The target was a bacterial (S)-ureidoglycine aminohydrolase cupin domain-containing protein.

Target sequence: MNPNRKGHPLSLLKSVDTNPSFSPNESKALPERVIAGDPAFKTWAQDAAKDDLVHTGVWEATPGETRSIKGETFEFCHILSGVVEITPDAGDTVTYRAGDSFVMKPGFTGVWKTIETVRKIYVTVG

Starting nanobody, numbered sequentially along the chain: DVQLVESGGGLVQPGGSLRLSCAASESTLIYFYIAWYRQGPGEQRELVAVIEPVGVISYADSVKGRFTISRDNAKNMVYLLMSNLRPEDTAVYYCNNGSDSPWGQGTQVTVSS

The two are predicted to dock like this:
Amino acid sequence: MNPNRKGHPLSLLKSVDTNPSFSPNESKALPERVIAGDPAFKTWAQDAAKDDLVHTGVWEATPGETRSIKGETFEFCHILSGVVEITPDAGDTVTYRAGDSFVMKPGFTGVWKTIETVRKIYVTVG
Amino acid sequence: DVQLVESGGGLVQPGGSLRLSCAASESTLIYFYIAWYRQGPGEQRELVAVIEPVGVISYADSVKGRFTISRDNAKNMVYLLMSNLRPEDTAVYYCNNGSDSPWGQGTQVTVSS
């Protein structure tokens, strides 16, 4: 019998809820990563794939500045609302707003400065 | 407040492996920046590995390629798999989430022949 019986959703197609009603996981940056302010984070983790190598969800940050260190991880971001300035250690500041997308590749280091509370879709690999 | 409890330490020979565990309480708060730190005798506590809420992972240079941090969200657990252990990895290992919560008791890892 196929476990995907009538009335059950297909497990291989999954929507990402950009305005989720379920409770987020709330957190703060590690103290050594805070540069300015007291930013608070909310994470609505929604999917994990490829043996937990790929993570997809929605994330939100209140105003503040933190060190951004990607290590071995690739991250794609799409900004849903708010304003963030990203300053790579090896480059100029870029401002991102609702509708903007960017990637931070493995080895990236820099500053994430939330200007207006920012919400993003994220996908991380690795 | 988040309650984190370290376990899995022990005595191991050089080149050996251990897996440390960082367990969270039944409260669903919240292991979004979970970091492993270590403190050797007479040393300052140093950051070893980080897993961020969104899945970003980073390591201190001294452990890259030997240590692996991972998370099991269903069990509210974070792990540190330590491979190819060396005497200089001897330390008390702590996990923490960067909140105002106090440090746990830690778990002792001793690497000696």
């Amino acid at each position: 019998m196929n476990p995907n019986r009538k009335g059950h959703p297909l497990s291989l197609l999954k929507s990402v809820d950009t305005n989720p009603s379920f409770s987020p996981n709330e957190s703060k940056a590690l103290p050594e990563r805070v540069i300015a302010g007291d930013p608070a984070f909310k994470t609505w983790a929604q999917d994990a794939a490829k043996d937990d190598l790929v993570h997809t969800g929605v994330w939100e940050a209140t105003p503040g500045e933190t060190r951004s260190i990607k290590g071995e991880t690739f991250e794609f971001c799409h900004i849903l609302s708010g304003v963030v300035e990203i300053t790579p250690d090896a480059g100029d500041t870029v401002t991102y707003r609702a509708g903007d997308s960017f990637v931070m590749k493995p080895g990236f280091t820099g500053v994430w400065k939330t200007i207006e509370t920012v919400r993003k879709i994220y996908v991380t690999v690795g | 407040d988040v309650q984190l409890v370290e376990s899995g330490g022990g005595l191991v020979q050089p080149g050996g492996s251990l897996r440390l565990s960082c367990a969270a309480s039944e409260s669903t708060l919240i292991y979004f920046y979970i970091a492993w730190y270590r403190q050797g005798p007479g040393e300052q506590r140093e950051l070893v590995a980080v897993i961020e809420p969104v899945g970003v992972i980073s390591y201190a240079d001294s452990v890259k390629g030997r240590f692996t941090i991972s998370r099991d969200n269903a069990k509210n657990m974070v792990y540190l798999l330590m491979s190819n252990l060396r005497p200089e990895d001897t330390a008390v290992y702590y996990c923490n989430n960067g909140s105002d919560s106090p440090w746990g008791q830690g778990t002792q890892v001793t690497v000696s022949s």

Every structure here, and every gain, loss or lack of change, was computed rather than measured.

## Candidate 1: positions 32 and 52

Let us begin with F to H at position 32 in CDR1, together with E to Y at position 52 in CDR2. Predicted binding was far weaker than for the starting design. The binder's F32 had rested against target N25, and its E52 had formed a salt bridge with target R33. With both replaced, the nanobody could not be placed reliably, so we cannot say which edit mattered.

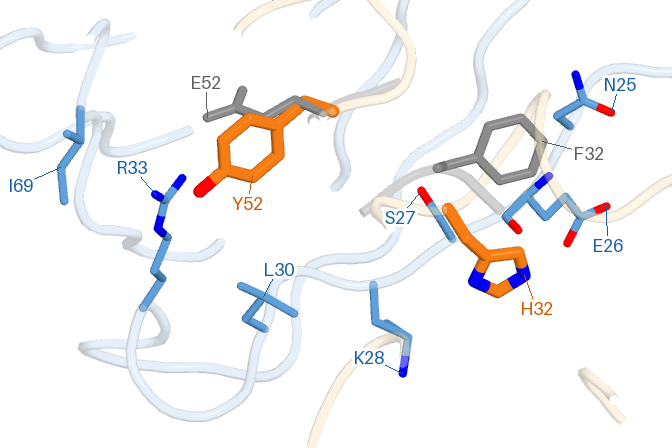
F to H at position 32 and E to Y at position 52, overlaid on the earlier pose near target N25 and R33, with old side chains gray, new ones orange and target residues blue. Throughout, dashed lines are the polar contacts of just the one model drawn; some don't hold up in repeat predictions, and the text doesn't count them.

## Candidate 2: positions 52 and 54

Two aspartates entered CDR2, through E to D at position 52 and V to D at position 54. The modelled interface deteriorated sharply. One edit shortened the acid that had reached target R33. The other put a charge where valine had nestled against target W59, Y122 and T124. No dependable pose emerged to separate their effects.

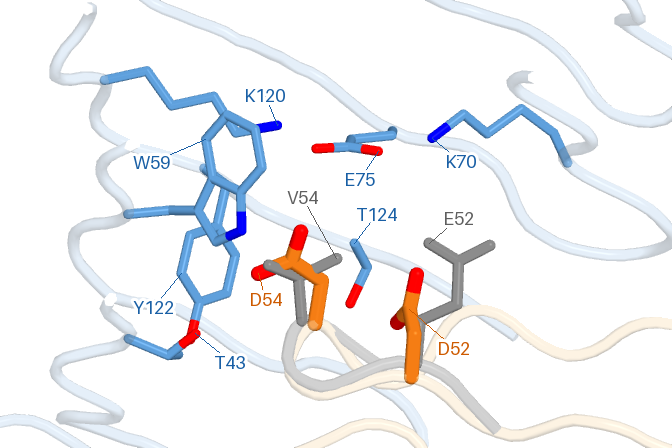
E to D at position 52 and V to D at position 54, laid onto the earlier pose with target W59, Y122 and T124.

## Candidate 3: positions 28 and 35

In CDR1, T to R at position 28 came with A to I at position 35, and predicted affinity was much lower. The binder's T28 had only grazed target N25, while its A35 sat against target L30. Isoleucine may have been too bulky for a space that suited a methyl group, but the binding arrangement was uncertain, and the arginine could also have been responsible.

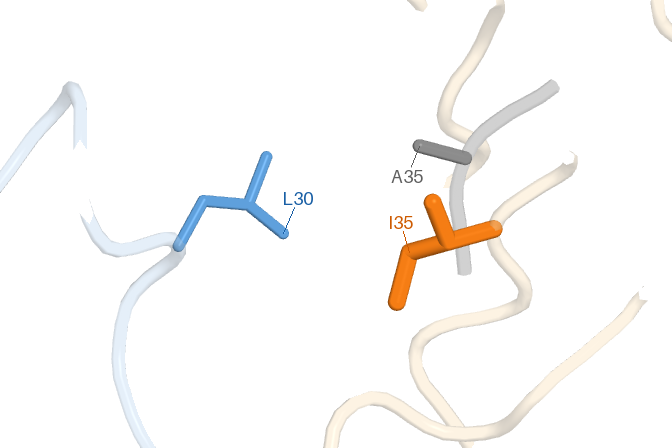
A to I at position 35, beside target L30.

## Candidate 4: position 54

What about V to D at position 54 by itself? It was predicted to be severely damaging, and left no convincing pose. Valine had offered a nonpolar surface to target W59, Y122 and T124, while its backbone hydrogen-bonded to T124. Stripping water from a carboxylate to fit it against that largely aromatic patch was probably costly. This edit alone could have accounted for candidate 2.

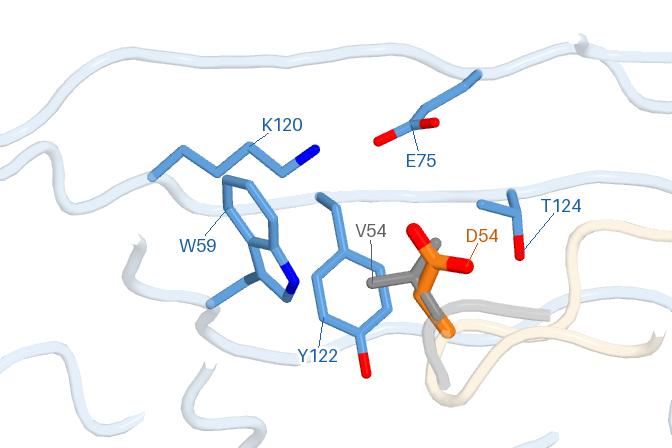
V to D at position 54, among target W59, E75, Y122 and T124.

## Candidate 5: position 32

Next came F to T at position 32, and predicted affinity increased. Where phenylalanine had leaned on target N25, threonine settled against target S27. Both target residues are small and polar, so a compact side chain with a hydroxyl may have suited this stretch better than a large hydrophobic ring, although no new hydrogen bond appeared. This candidate became the current lead.

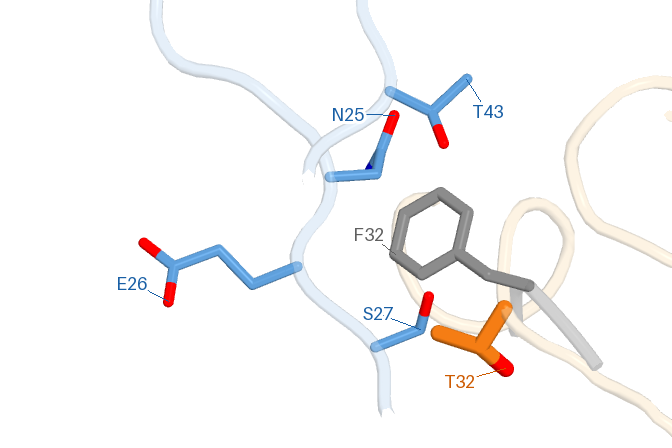
F to T at position 32, with target N25, E26, S27 and T43.

## Candidate 6: positions 54 and 56

With T32 carried forward, CDR2 received V to I at position 54 and V to P at position 56. Predicted affinity decreased steeply. The binder's V54 had covered the aromatic patch, and its V56 had lain against target K70 and T73. Isoleucine adds bulk, while proline restricts the backbone and removes an amide hydrogen. Either might have upset the loop's fit, and there was no trustworthy pose to consult.

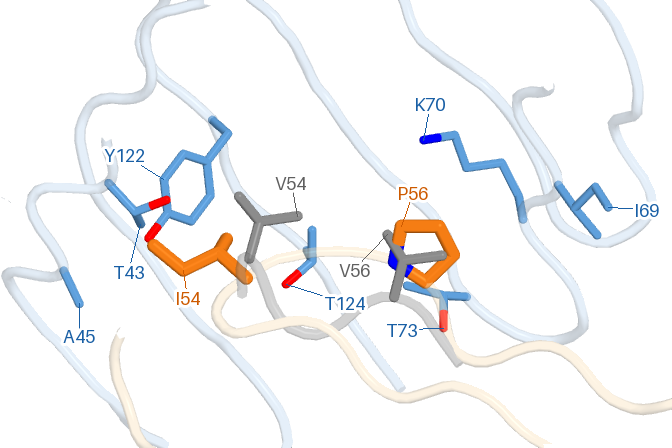
V to I at position 54 and V to P at position 56, superimposed on the earlier pose near target K70, T73, Y122 and T124.

## Candidate 7: positions 52, 55 and 57

Three CDR2 edits arrived together: E to D at position 52, G to Y at position 55 and I to K at position 57. The modelled interface improved.

Glycine had only skimmed the target, whereas the new tyrosine lay against target H55, an aromatic partner for its ring. Lysine kept the backbone hydrogen bond that isoleucine had made to target T73 and added a hydrogen bond to the backbone of target G126. It also restored a main-chain bond with target E72 seen in the starting design, and the binder's Y59 came to rest against that glutamate.

Notice that D52 made no lasting contact, so the salt bridge to target R33 was dispensable in this setting. No single edit could take the credit, and all three passed into the current lead.

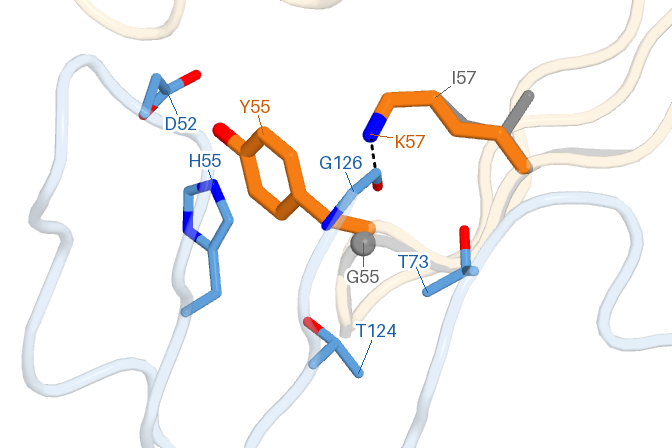
G to Y at position 55 and I to K at position 57, with target H55, T73 and G126.

## Candidate 8: positions 56 and 59

After V to W at position 56 and Y to F at position 59, predicted binding was much weaker than for the current lead. The valine had fitted against target K70 and T73, and the tyrosine against target E72. Tryptophan may have crowded its neighbours, or the tyrosine's hydroxyl may have been missed. The complex was too uncertain to settle the question.

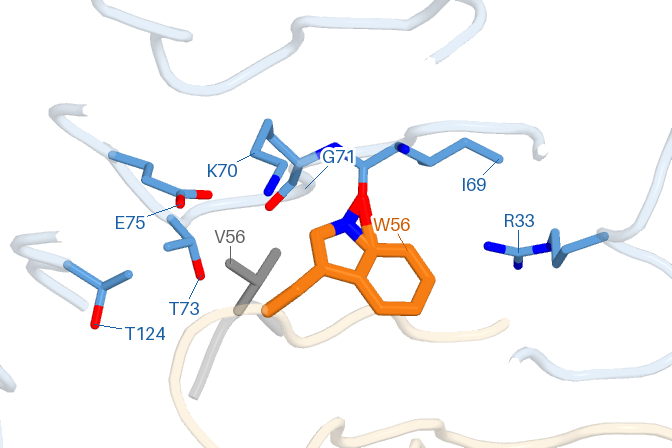
V to W at position 56, near target I69, K70 and T73.

## Candidate 9: position 50

Here the only edit was V to A at position 50, and predicted affinity was lower. This CDR2 valine had pressed against target L30 and R33, which alanine scarcely reached. Contacts did appear elsewhere, between binder K57 and target G126 and between binder S58 and target I69, but they apparently did not repay the lost nonpolar packing. Valine stayed.

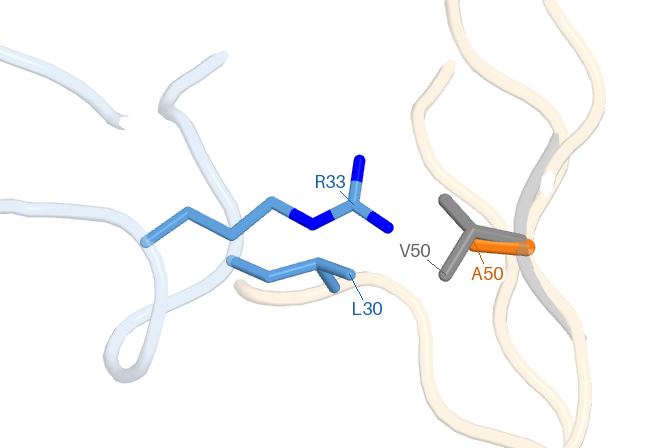
V to A at position 50, facing target L30 and R33.

## Candidate 10: positions 33 and 59

Two tyrosines became aliphatic, with Y to L at position 33 and Y to I at position 59. The pair was predicted to be highly damaging. The binder's Y33 had spread across target K28, A29, L30 and F41, and its Y59 had met target E72. Branched side chains may have been poor substitutes for flat rings, though no reliable pose showed where the trouble lay.

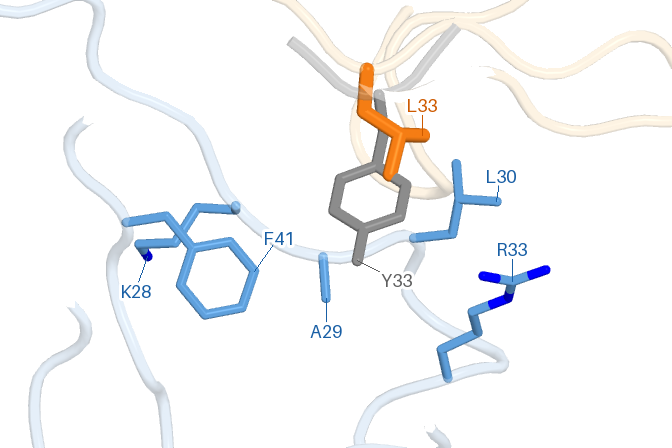
Y to L at position 33, placed on the earlier pose with target K28, A29, L30 and F41.

## Candidate 11: position 33

Now consider Y to F at position 33. It was predicted to be tolerated, with essentially no change. Phenylalanine touched the same target residues as tyrosine, K28, A29, L30 and F41, which suggested that the ring did most of the work in this design and the hydroxyl little. The current lead kept its tyrosine.

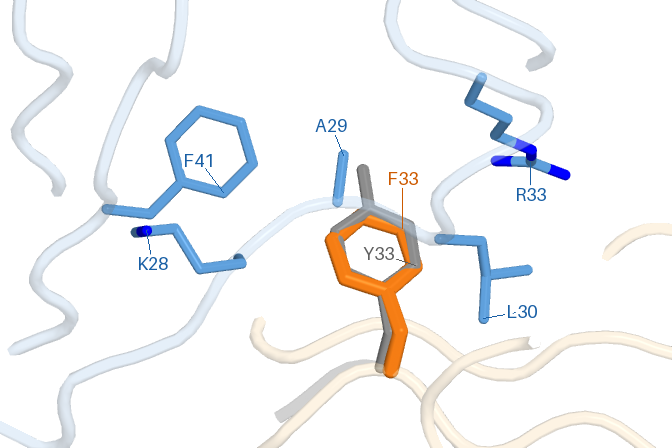
Y to F at position 33, alongside target K28, A29, L30 and F41.

## Candidate 12: positions 28, 54 and 55

This candidate combined T to N at position 28, V to D at position 54 and Y to G at position 55. The modelled interface deteriorated badly.

Aspartate still touched target Y122 and T124, but it lost target W59 and sat close to target E75, another negative charge. That repulsion offered a second possible reason for the result of candidate 4. Glycine all but gave up target H55, and position 28 lost a backbone hydrogen bond to target N25. The disturbance also spread: binder K57 lost its bonds to target E72 and G126, and binder Y59 came away from E72.

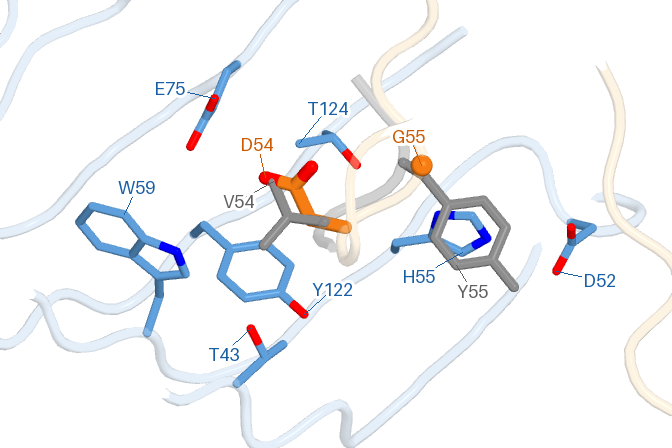
V to D at position 54 and Y to G at position 55, with target H55, W59, E75 and Y122.

## Candidate 13: positions 31, 58 and 59

With Y to N at position 31, S to G at position 58 and Y to R at position 59, predicted affinity decreased greatly. The two tyrosines had contacted target N25 and E72 respectively, and the serine had hydrogen-bonded to target R33. Glycine has no hydroxyl to offer an arginine, but without a credible pose that remained just one possible explanation.

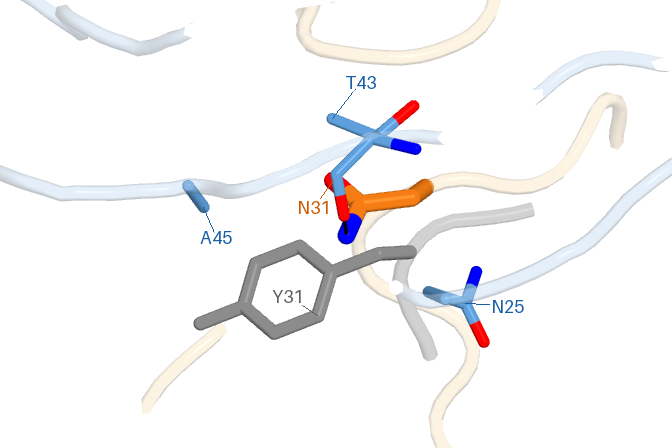
Y to N at position 31, near target N25, T43 and A45.

## Candidate 14: positions 31 and 53

One edit fell in each of CDR1 and CDR2: Y to L at position 31 and P to G at position 53. Predicted binding was stronger.

The edited residues' own contacts did not explain this. Tyrosine had touched target N25, while leucine found no steady partner, and proline had rested on target T43, which glycine merely brushed. The gains were nearby, as binder T32 reached target N25 and binder Y33 formed a hydrogen bond to target R33. Perhaps a smaller side chain or a freer backbone let the loops settle differently. Both edits joined the current lead.

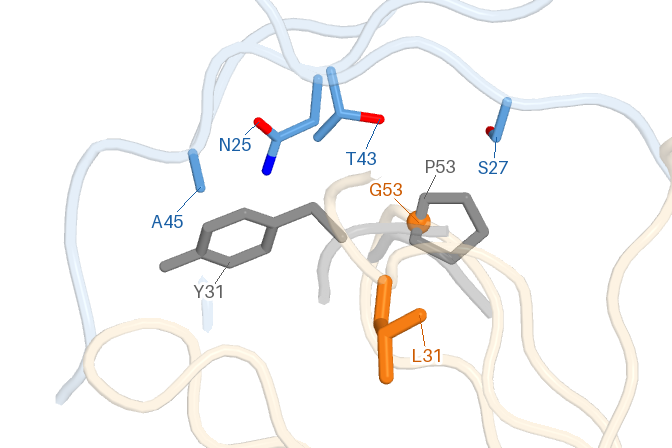
Y to L at position 31 and P to G at position 53, with target N25, S27 and T43.

## Candidate 15: position 53

The new glycine was then replaced, through G to Y at position 53. Predicted affinity was far lower. Unlike glycine, tyrosine engaged target N25, T43 and A45, even hydrogen-bonding to N25. Yet binder Y33 lost its bond to target R33, framework Y37 its packing against target E32, and binder V54 its packing against target T124. The large ring seemed to have won local contacts by displacing the surrounding interface.

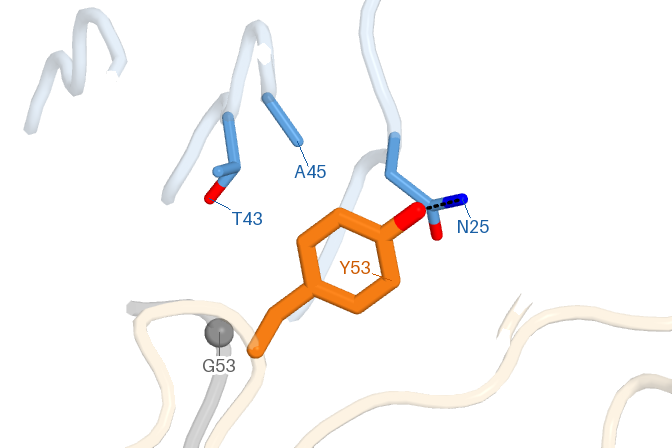
G to Y at position 53, beside target N25, T43 and A45.

## Candidate 16: position 33

Back in CDR1, Y to D at position 33 made predicted binding weaker. Aspartate touched target S27 and hydrogen-bonded to it, but abandoned tyrosine's contacts with target K28, A29, L30 and F41, along with the bond to target R33. A short acid presumably could not cover this partly hydrophobic surface as tyrosine and phenylalanine had.

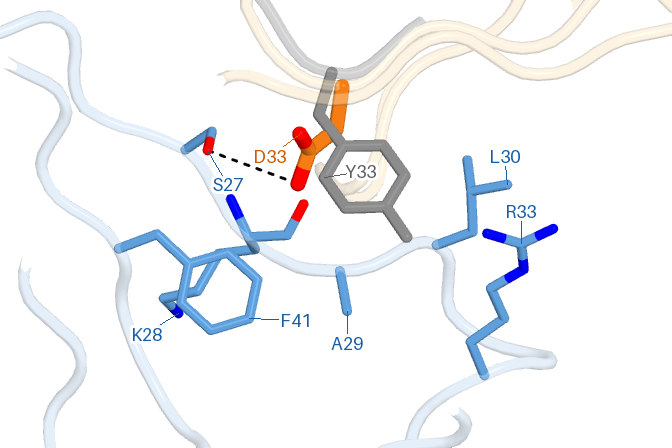
Y to D at position 33, with target S27, L30, R33 and F41.

## Candidate 17: position 58

The edit S to A at position 58 removed a single oxygen atom from CDR2. It was predicted to be very damaging. Serine had hydrogen-bonded to target R33, and with alanine the nanobody no longer had a well-defined placement. Since nothing else was edited, we can reasonably infer that the hydroxyl helped anchor the loop. Its loss may also have contributed in candidate 13.

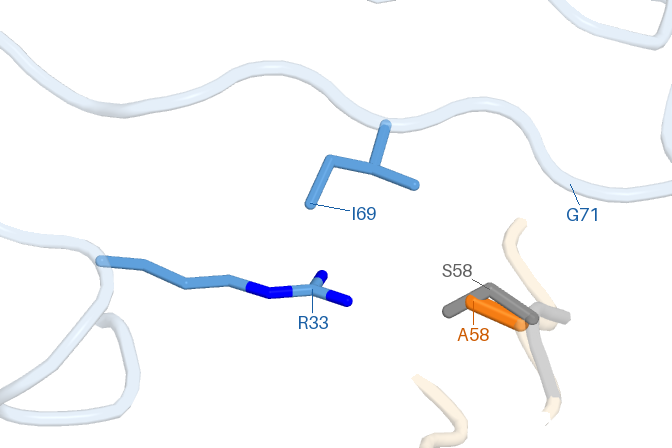
S to A at position 58, overlaid on the earlier pose near target R33, I69 and G71.

## Candidate 18: positions 50, 54 and 55

CDR2 next took V to T at position 50, V to F at position 54 and Y to T at position 55. The modelled interface deteriorated severely. These edits added polarity where valine had met target L30 and R33, added bulk at target W59 and Y122, and removed the ring beside target H55. Each was a plausible liability, but the pose was too doubtful to apportion blame.

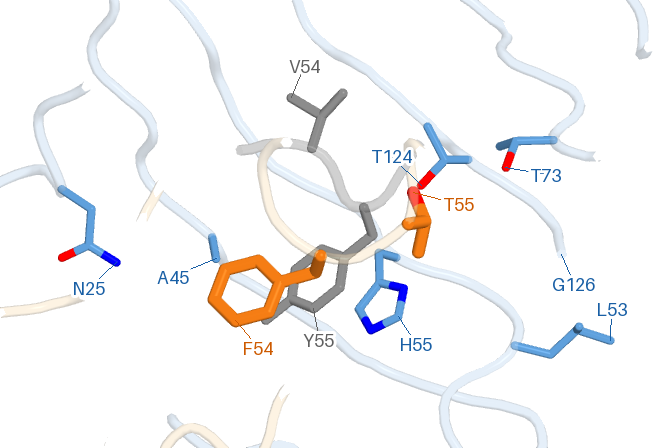
V to F at position 54 and Y to T at position 55, laid onto the earlier pose with target H55, T73 and T124.

## Candidate 19: positions 54 and 56

When V to D at position 54 was paired with V to S at position 56, predicted binding was far weaker, and no clear pose remained. Aspartate again replaced the valine on the target's aromatic patch, while serine offered less nonpolar surface to target K70 and T73. The aspartate had been very damaging alone, so serine's share was unknown.

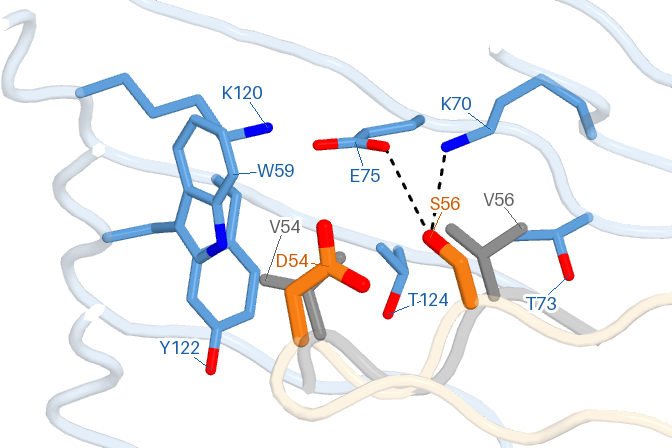
V to D at position 54 and V to S at position 56, among target W59, K70, T73, E75 and Y122.

## What the predictions favored

The best design overall was candidate 14, with a confidently modelled interface and predicted binding far stronger than at the start. It carried Y to L at position 31, F to T at position 32, E to D at position 52, P to G at position 53, G to Y at position 55 and I to K at position 57.

Final sequence: DVQLVESGGGLVQPGGSLRLSCAASESTLILTYIAWYRQGPGEQRELVAVIDGVYVKSYADSVKGRFTISRDNAKNMVYLLMSNLRPEDTAVYYCNNGSDSPWGQGTQVTVSS

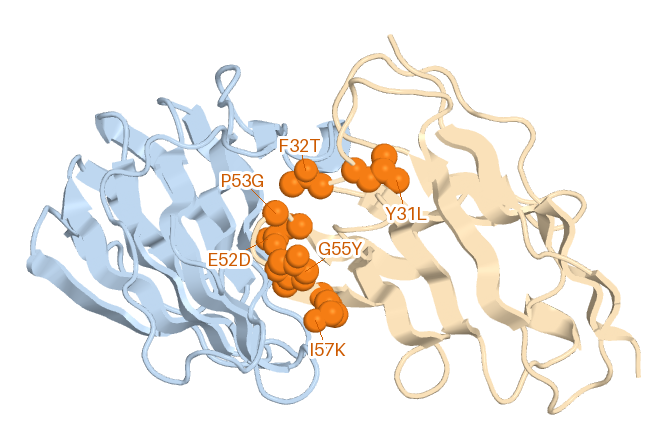
The whole final complex, with the target pale blue, the binder pale orange and side chains that differ from the start as orange spheres.

So what did this target want from a binder? Around target L30, R33 and F41, the predictions favored an aromatic ring at binder position 33, valine over alanine at 50, and serine's hydroxyl at 58. A small A35 and framework Y37, hydrogen-bonded to target E32, completed that region. Beside target N25 and S27, threonine was preferred to phenylalanine at position 32.

Along CDR2, they favored valine at 54 against target W59, Y122 and T124. Valine at 56, tyrosine at 55, lysine at 57 and glycine at 53 were also favored, though that evidence came mostly from combined edits. Position 57 held the target partly through its backbone, so the loop's shape probably mattered too.

The predictions argued against an acid at 33 or 54, a bulky ring at 53, and removing the hydroxyl at 58. Above all, they favored side chains that fitted their own patch while leaving the neighbouring contacts intact.